The target is the pilin outer membrane usher protein SafC, from Enterobacteriaceae.

Target sequence: MRVVPTEGAVVEAKFHTRIGARALMTLKREDGSAIPFGAQVIVNGQDGSADLVDTDSQVYLTGLADKGELTVKWGAQQCRVNYHLPAHKGIASLYQMSGLCR

Starting nanobody, numbered sequentially along the chain: EVQLLESGGGEVQPGGSLRLSCAASGFTVSDSTMSWYRQAPGKQREWVSTIKPDGNTYYAESVKGRFTISRDNAKNTLYLQMSSLRAEDTAVYYCAKSLNPFGFLSFRNGSGYWGQGTLVTVKP

Structure prediction before any mutation:
């Protein structure tokens, strides 16, 4: 029997570039309640893992089309955001915007 | 080169405890947003906990009150202390470093450094 020792866990570095806009989006519910840190944000129609809501109900999203729909989930709750980016400028490094999650 | 080395996984009875470790090199843990994720068989990877450079900690609702994220800056090591373990906690646990220069959670596009994981099995 051959046994090859392993030095431990291997680091997996994943780099993935998406074409599309980058945004820092602040999410709010209609009732004014905050969406908690760690809520999942899925960009509908795209593959991959969900991004996560950070402090102050902000989520950093990349690869966004000019308009689209997000699904936001936490616990047994979910809501949806329909968003539109401002007119394209070409040189903006990051859109800052709000999203109403219903 | 960034390296993350998870350890401390194993089998445990319900109600038991484990401490996971993530030894890091190539960067300073205390300067980074560091997270634990887990993936159960057949499920998507799910966020467990985060510690920010300022020391503030955050937990998924399913683990709040049972798990504690911490770090030892002298050893450049991230920890996850798990207690009151349940069958649904069975998963491969991953240490992760955010690649985002602003420190936001940003893993959807595959951007980040991940260890290979350590298996935690909570016997039914």
């Amino acid at each position: 029997m051959r046994v090859v020792p392993t030095e431990g866990a291997v680091v997996e570095a994943k780099f993935h570039t998406r074409i599309g806009a980058r945004a820092l989006m602040t999410l709010k519910r209609e009732d004014g309640s905050a969406i908690p840190f760690g809520a999942q944000v899925i960009v509908n129609g795209q593959d991959g893992s969900a991004d996560l809501v950070d402090t102050d109900s902000q989520v950093y999203l990349t690869g966004l089309a000019d308009k689209g729909e997000l699904t936001v989930k936490w616990g047994a709750q979910q809501c949806r955001v329909n968003y539109h980016l401002p007119a394209h400028k070409g040189i903006a490094s990051l859109y800052q915007m709000s999203g109403l999650c219903r | 080169e960034v390296q993350l080395l998870e350890s401390g996984g194993g089998e445990v009875q319900p109600g038991g405890s484990l401490r996971l470790s993530c030894a890091a090199s190539g960067f300073t843990v205390s300067d980074s947003t560091m997270s634990w994720y887990r993936q159960a068989p057949g499920k998507q990877r799910e966020w467990v906990s985060t510690i920010k450079p300022d020391g503030n900690t955050y937990y998924a609702e399913s683990v709040k009150g049972r798990f504690t994220i911490s770090r030892d800056n002298a050893k450049n090591t991230l920890y996850l202390q798990m207690s009151s373990l349940r069958a649904e906690d069975t998963a491969v646990y991953y240490c992760a470093k955010s690649l985002n220069p602003f420190g936001f959670l940003s893993f959807r596009n595959g951007s980040g450094y991940w260890g290979q994981g350590t298996l935690v099995t909570v016997k039914p």

All structures and binding effects described here come from computation, not from measurement.

## Design 1: positions 58, 105 and 111

With the binder carrying Tyr58Asp, Leu105Trp and Ser111Trp, the modelled complex appears far less stable than with the starting nanobody, our first baseline. Originally, Tyr58 and Leu105 both rest against target Phe37, while Ser111 only grazes the target. The variant cannot be placed reliably, so its contacts are unknown. A charge beside Phe37 or crowding at position 105 could be responsible.

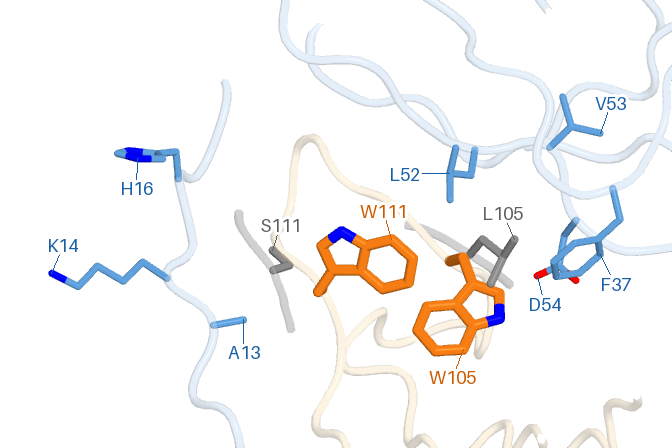
Leu105Trp and Ser111Trp, with old side chains in gray, new ones in orange, and target residues including Lys14, His16, Phe37 and Leu52 in blue. Each close-up shows one of several predicted models, with close polar atoms joined by dashes; some don't hold up in repeat predictions, and the text doesn't count them.

## Design 2: positions 52, 58 and 100

For Lys52Arg, Tyr58Phe and Asn100Leu, predicted binding deteriorates relative to the baseline. Binder Lys52 originally lies against target Phe37 and forms a salt bridge with Asp54. Binder Tyr58 meets target Phe37 and Thr55, and binder Asn100 meets target Tyr60. No dependable arrangement emerges for the variant, and the loss cannot be assigned to one replacement.

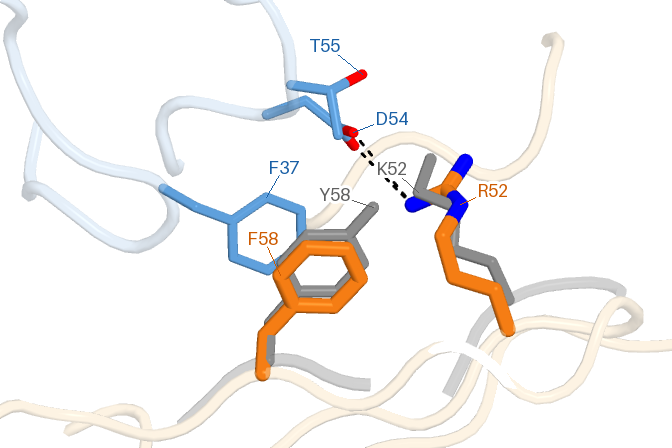
Tyr58Phe and Lys52Arg beside target Phe37, Asp54 and Thr55.

## Design 3: positions 104 and 109

The Phe104Leu and Asn109Leu variant shows essentially unchanged predicted binding, so the baseline stays. The smaller Leu104 keeps its contact with target Asp54 but no longer reaches Leu24 or Tyr60. Binder Leu109 cannot make the asparagine's hydrogen bonds to target Arg18 and Thr62. The binder also shifts, losing backbone hydrogen bonds to target Asp51. The contacts do not explain why these losses cost so little.

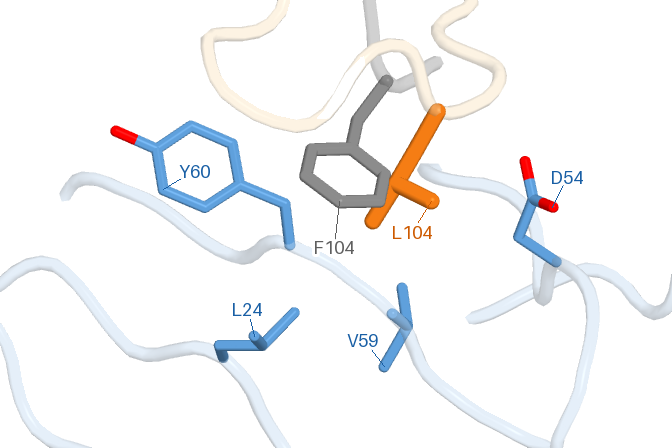
Phe104Leu with target Leu24, Asp54, Val59 and Tyr60.

## Design 4: positions 100 and 108

Consider Asn100Met with Arg108Ser. The pair leaves predicted binding about the same and is not kept. Met100 touches target Tyr60 as the asparagine does. Binder Ser108 trades the arginine's broad contacts, including a salt bridge with target Asp51, for a hydrogen bond to that aspartate. It also removes a positive charge near target Arg18, while binder Asn109 and Ser111 gain hydrogen bonds to target His16. These effects may cancel.

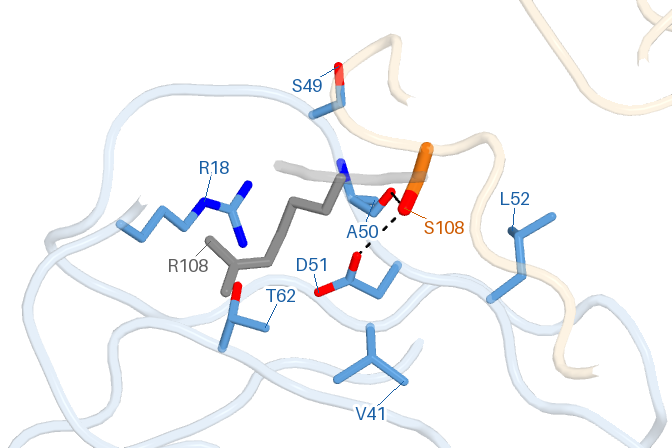
Arg108Ser among target Arg18, Ser49, Ala50, Asp51 and Thr62.

## Design 5: positions 52, 105 and 108

With Lys52Glu, Leu105Tyr and Arg108Ser, predicted binding goes down sharply. The model gives no trustworthy placement, but the old contacts suggest a reason. The binder loses the positive charges that pair with target Asp54 and Asp51, and its new Glu52 could repel Asp54. Tyrosine also adds bulk where binder Leu105 fits against target Phe37 and Leu52.

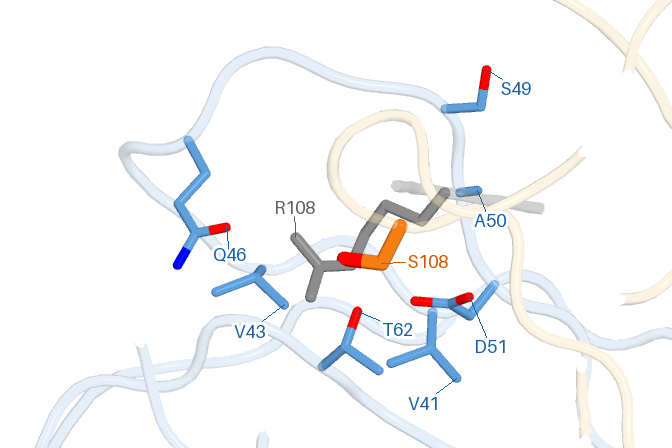
Arg108Ser with target Gln46, Ser49, Ala50, Asp51 and Thr62.

## Design 6: position 52

Carrying Lys52Asn alone, the binder forms a complex predicted to be less stable than the baseline. Its new contacts are uncertain, but a lone replacement ties the loss to this position. Asparagine is short and neutral, so it cannot form the salt bridge with target Asp54 and probably covers less of target Phe37.

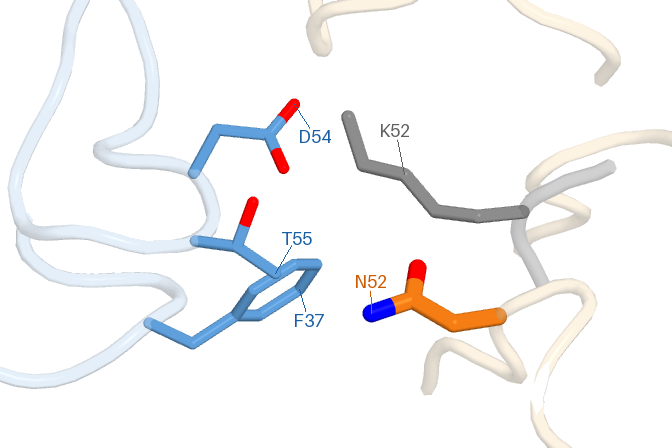
Lys52Asn near target Phe37, Asp54 and Thr55.

## Design 7: positions 52, 111 and 112

For Lys52Met, Ser111Tyr and Gly112Gln, computed binding deteriorates, and the binder's placement is unresolved. Methionine could mimic the lysine's hydrocarbon stem against target Phe37, but offers no charge to Asp54. The other replacements may contribute by adding bulk where binder Ser111 skims the surface and Gly112 shares a backbone hydrogen bond with target Lys14.

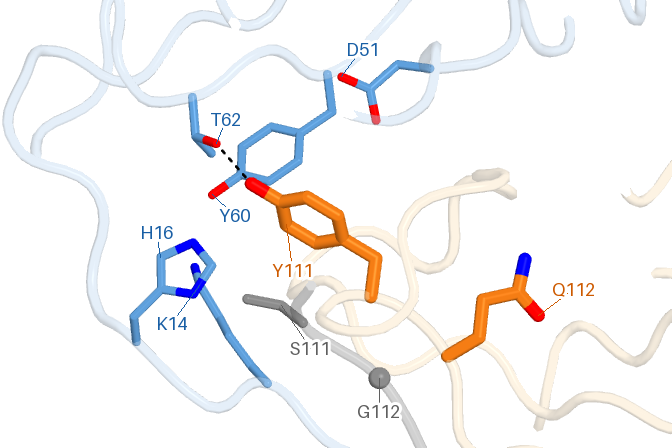
Ser111Tyr and Gly112Gln with target Lys14, His16, Asp51, Tyr60 and Thr62.

## Design 8: positions 52, 106 and 113

The Lys52Leu, Ser106Phe and Tyr113Trp variant shows greatly reduced predicted binding, with no reliable structure for the complex. In the baseline, binder Ser106 meets target Tyr60, and binder Tyr113 lies against target Ala13 and Phe15. Larger rings may fit poorly at either spot, and leucine again removes the charge that pairs with target Asp54.

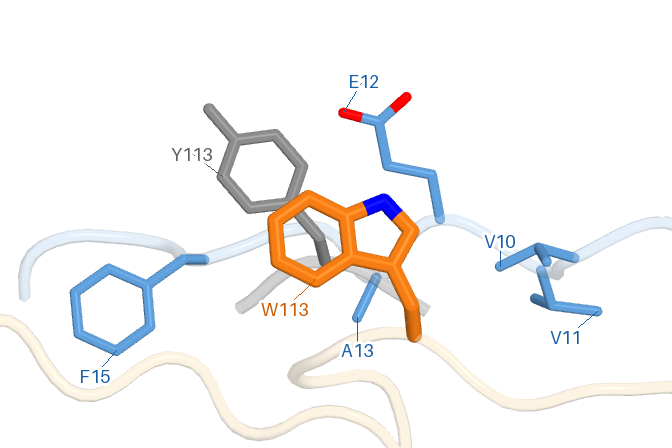
Tyr113Trp beside target Val11, Glu12, Ala13 and Phe15.

## Design 9: position 50

Now take Thr50Asn. It hurts predicted binding. Binder Thr50, in CDR2, sits against the ring of target Phe37, while the asparagine's contacts cannot be established. A plausible reading is that the ring suits threonine's methyl group better than a polar amide.

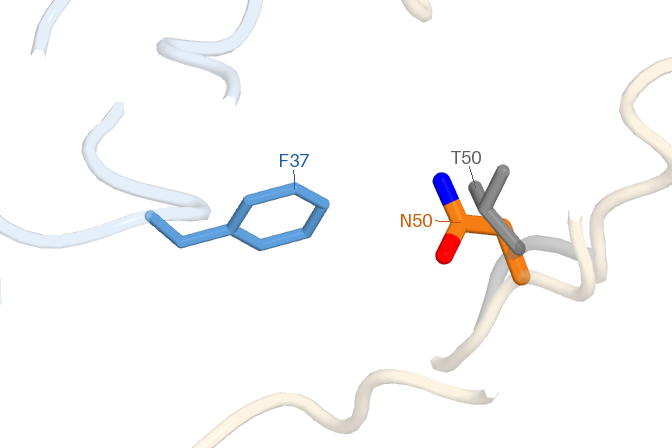
Thr50Asn next to target Phe37.

## Design 10: position 100

With Asn100Asp, predicted binding stays about level, and the starting nanobody remains the baseline. Aspartate has nearly the shape of asparagine and keeps the contact with target Tyr60. Since methionine also keeps it in design 4, this contact seems undemanding about side-chain chemistry.

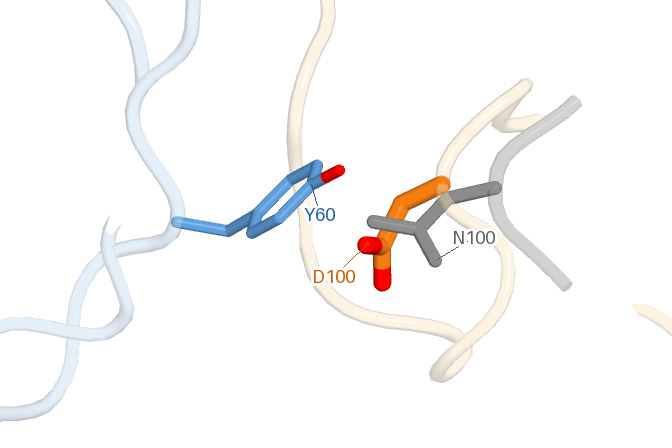
Asn100Asp next to target Tyr60.

## Design 11: positions 58 and 107

Carrying Tyr58Phe and Phe107Leu, the binder forms a modelled complex that appears far more stable, and it becomes the baseline. Phe58 keeps the tyrosine's contacts with target Phe37 and Thr55.

The visible changes lie in CDR3, as the binder shifts. Position 107 exchanges a backbone hydrogen bond to target Asp51 for one with the backbone of Ala50. Binder Ser106 also bonds to that backbone, binder Leu105 pairs its backbone with target Leu52, and binder Phe104 reaches target Val59. Backbone bonds from binder Leu105 and Arg108 to target Asp54 and Asp51, respectively, are lost. The smaller Leu107 may let the loop settle better, although neither replacement is tested alone.

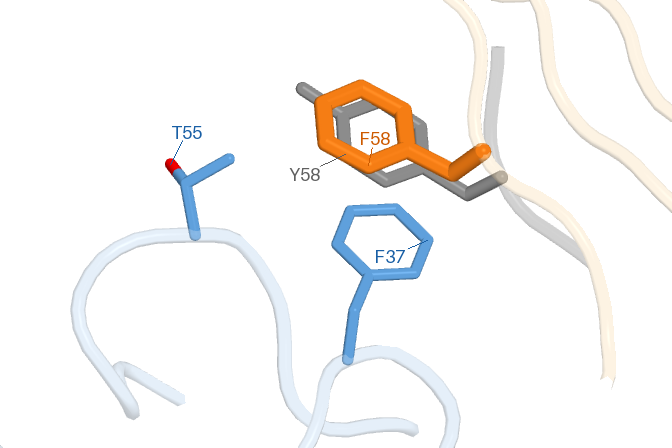
Tyr58Phe with target Phe37 and Thr55.

## Design 12: position 107

For Leu107Tyr, predicted binding deteriorates steeply, so leucine stays. Tyr107 only brushes target Ala50, Asp51 and Leu52, and the backbone pairing with Ala50 disappears. As the binder moves, its Phe104 leaves target Val59, its Ser106 loses the bond to target Ala50, and its Arg108 gives up a salt bridge with target Asp47 while gaining other contacts. Much of the previous rearrangement is undone, suggesting that an aromatic ring here keeps the loop from settling.

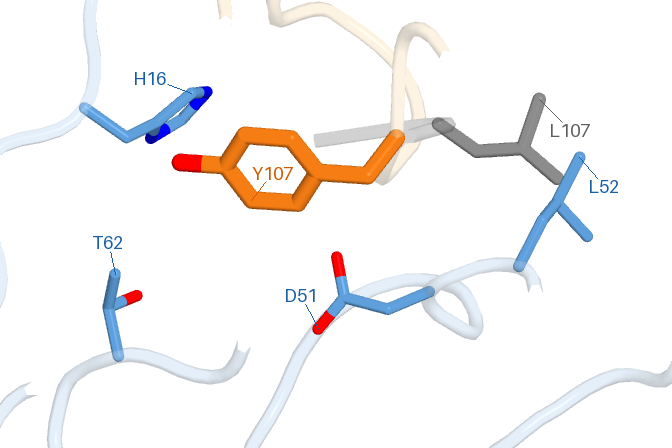
Leu107Tyr, with the old binder laid onto the new pose, near target His16, Asp51, Leu52 and Thr62.

## Design 13: position 105

The Leu105Thr variant shows improved predicted binding and becomes the baseline. The binder shifts again. Thr105 still touches target Leu52 but not Phe37, and its backbone hydrogen bond moves from target Leu52 to Asp54. That Asp54 bond also appears in design 12, so it hardly explains the gain by itself. A compact, branched side chain may simply fit this space more easily.

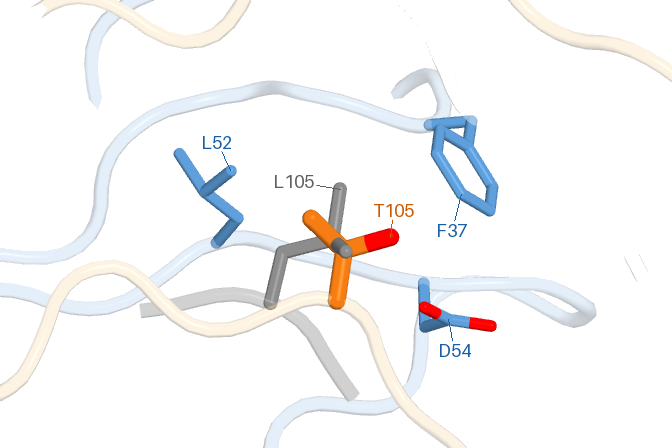
Leu105Thr among target Phe37, Leu52 and Asp54.

## Design 14: positions 58, 105 and 108

Let's look at Phe58Tyr, Thr105Val and Arg108Lys. Together they help predicted binding, and all are carried forward. Valine has threonine's shape with a methyl in place of the hydroxyl, and it regains target Phe37 while keeping Leu52 and the bond to Asp54.

In the outgoing baseline, binder Arg108 touches target Ser49 and Asp51 and bonds to Thr62. Lysine drops that bond but adds contact with target Ala50 and a salt bridge with Asp51. Binder Leu107 gains a backbone hydrogen bond to target Ser49, and the restored Tyr58 keeps the same partners. Better nonpolar contact and charge pairing may both contribute.

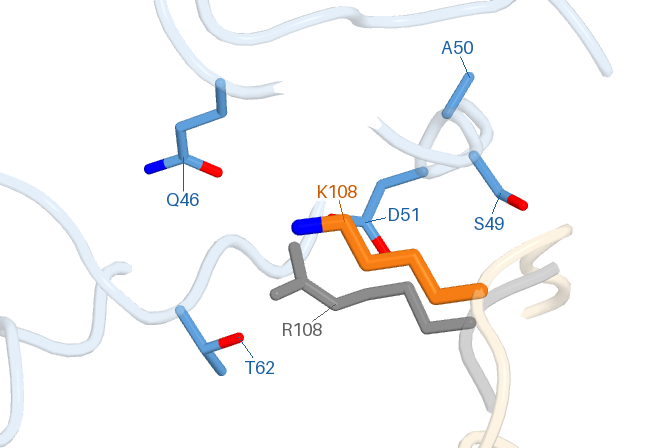
Arg108Lys with target Gln46, Ser49, Ala50, Asp51 and Thr62.

## Design 15: positions 52, 101 and 108

With Lys52Arg, Pro101Ile and Lys108Thr, predicted binding falls far below the baseline, and no convincing placement emerges. Threonine cannot keep the salt bridge with target Asp51. Replacing binder Pro101, which rests on target Tyr60, may loosen the loop, and arginine may fit target Phe37 and Asp54 less well than lysine despite its charge. These possibilities cannot be separated.

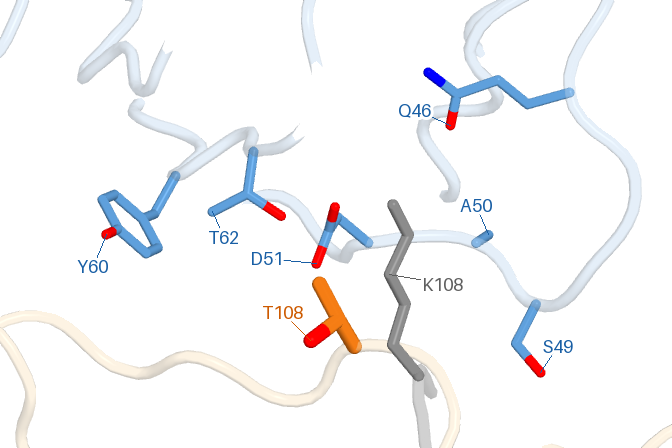
Lys108Thr, with the variant laid onto the earlier design's pose, near target Ser49, Ala50, Asp51 and Tyr60.

## Design 16: positions 104 and 106

Carrying Phe104Asn and Ser106Asn, the binder gives a modelled complex that appears far less stable than the baseline. Phe104 spans target Leu24, Asp54, Gln58, Val59 and Tyr60, whereas asparagine reaches only Asp54. Binder Asn106 loses the serine's hydrogen bond to target Asp51. The binder shifts, and its Leu107 loses the backbone pairing with target Ala50. Both the uncovered nonpolar patch and the displaced loop probably matter.

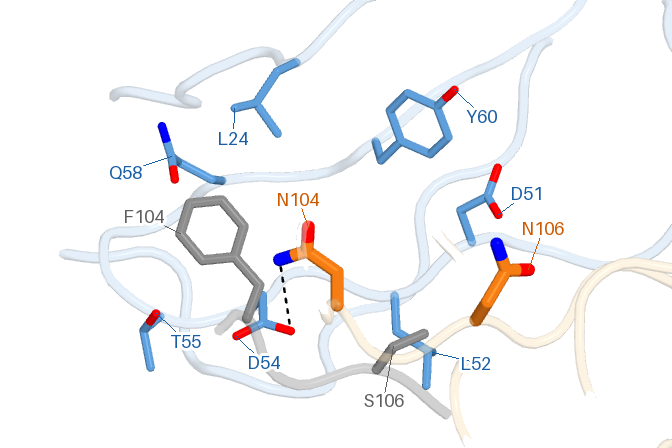
Phe104Asn and Ser106Asn with target Leu24, Asp51, Asp54, Gln58 and Tyr60.

## The resulting binder

Design 14 is the best overall, with far better predicted binding than the start and a confidently modelled interface. Its net replacements are Leu105Val, Phe107Leu and Arg108Lys, all in CDR3.

Final sequence: EVQLLESGGGEVQPGGSLRLSCAASGFTVSDSTMSWYRQAPGKQREWVSTIKPDGNTYYAESVKGRFTISRDNAKNTLYLQMSSLRAEDTAVYYCAKSLNPFGFVSLKNGSGYWGQGTLVTVKP

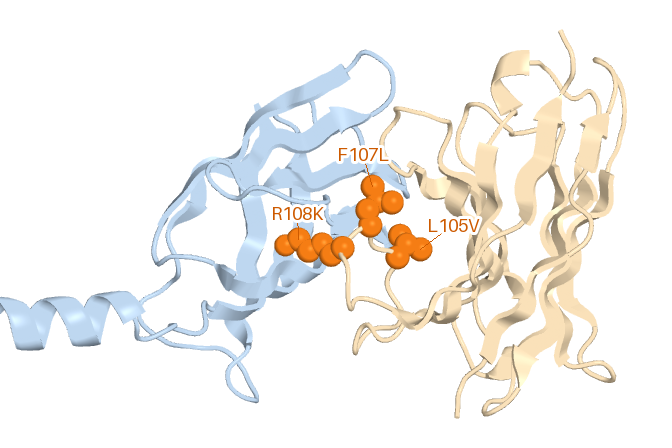
The whole final complex, with the target in pale blue, the binder in pale orange and side chains that differ from the start as orange spheres.

The predictions favor a binder that covers target Phe37 and Leu52 with nonpolar surface and offers lysines to target Asp54 and Asp51. Binder Trp47, Thr50, Lys52 and an aromatic residue at 58 surround Phe37, with Lys52 also supplying the charge for Asp54. Every design that replaces Lys52 fares worse, although only asparagine is tested alone.

In CDR3, the predictions favor a compact, branched residue at 105, leucine at 107 with its backbone paired to target Ala50, and lysine at 108, though an early design tolerates serine there. Binder Pro101, Phe102 and Phe104 cover the patch around target Tyr60. Position 104 appears to suit a hydrophobic side chain and 106 a small serine, while 100 is permissive.

The clearest things to avoid are asparagine at 50 or 52 and tyrosine at 107. Large rings at 105, acidic residues at 52 or 58, and a polar residue at 104 also look unfavorable, but that evidence comes only from combined replacements.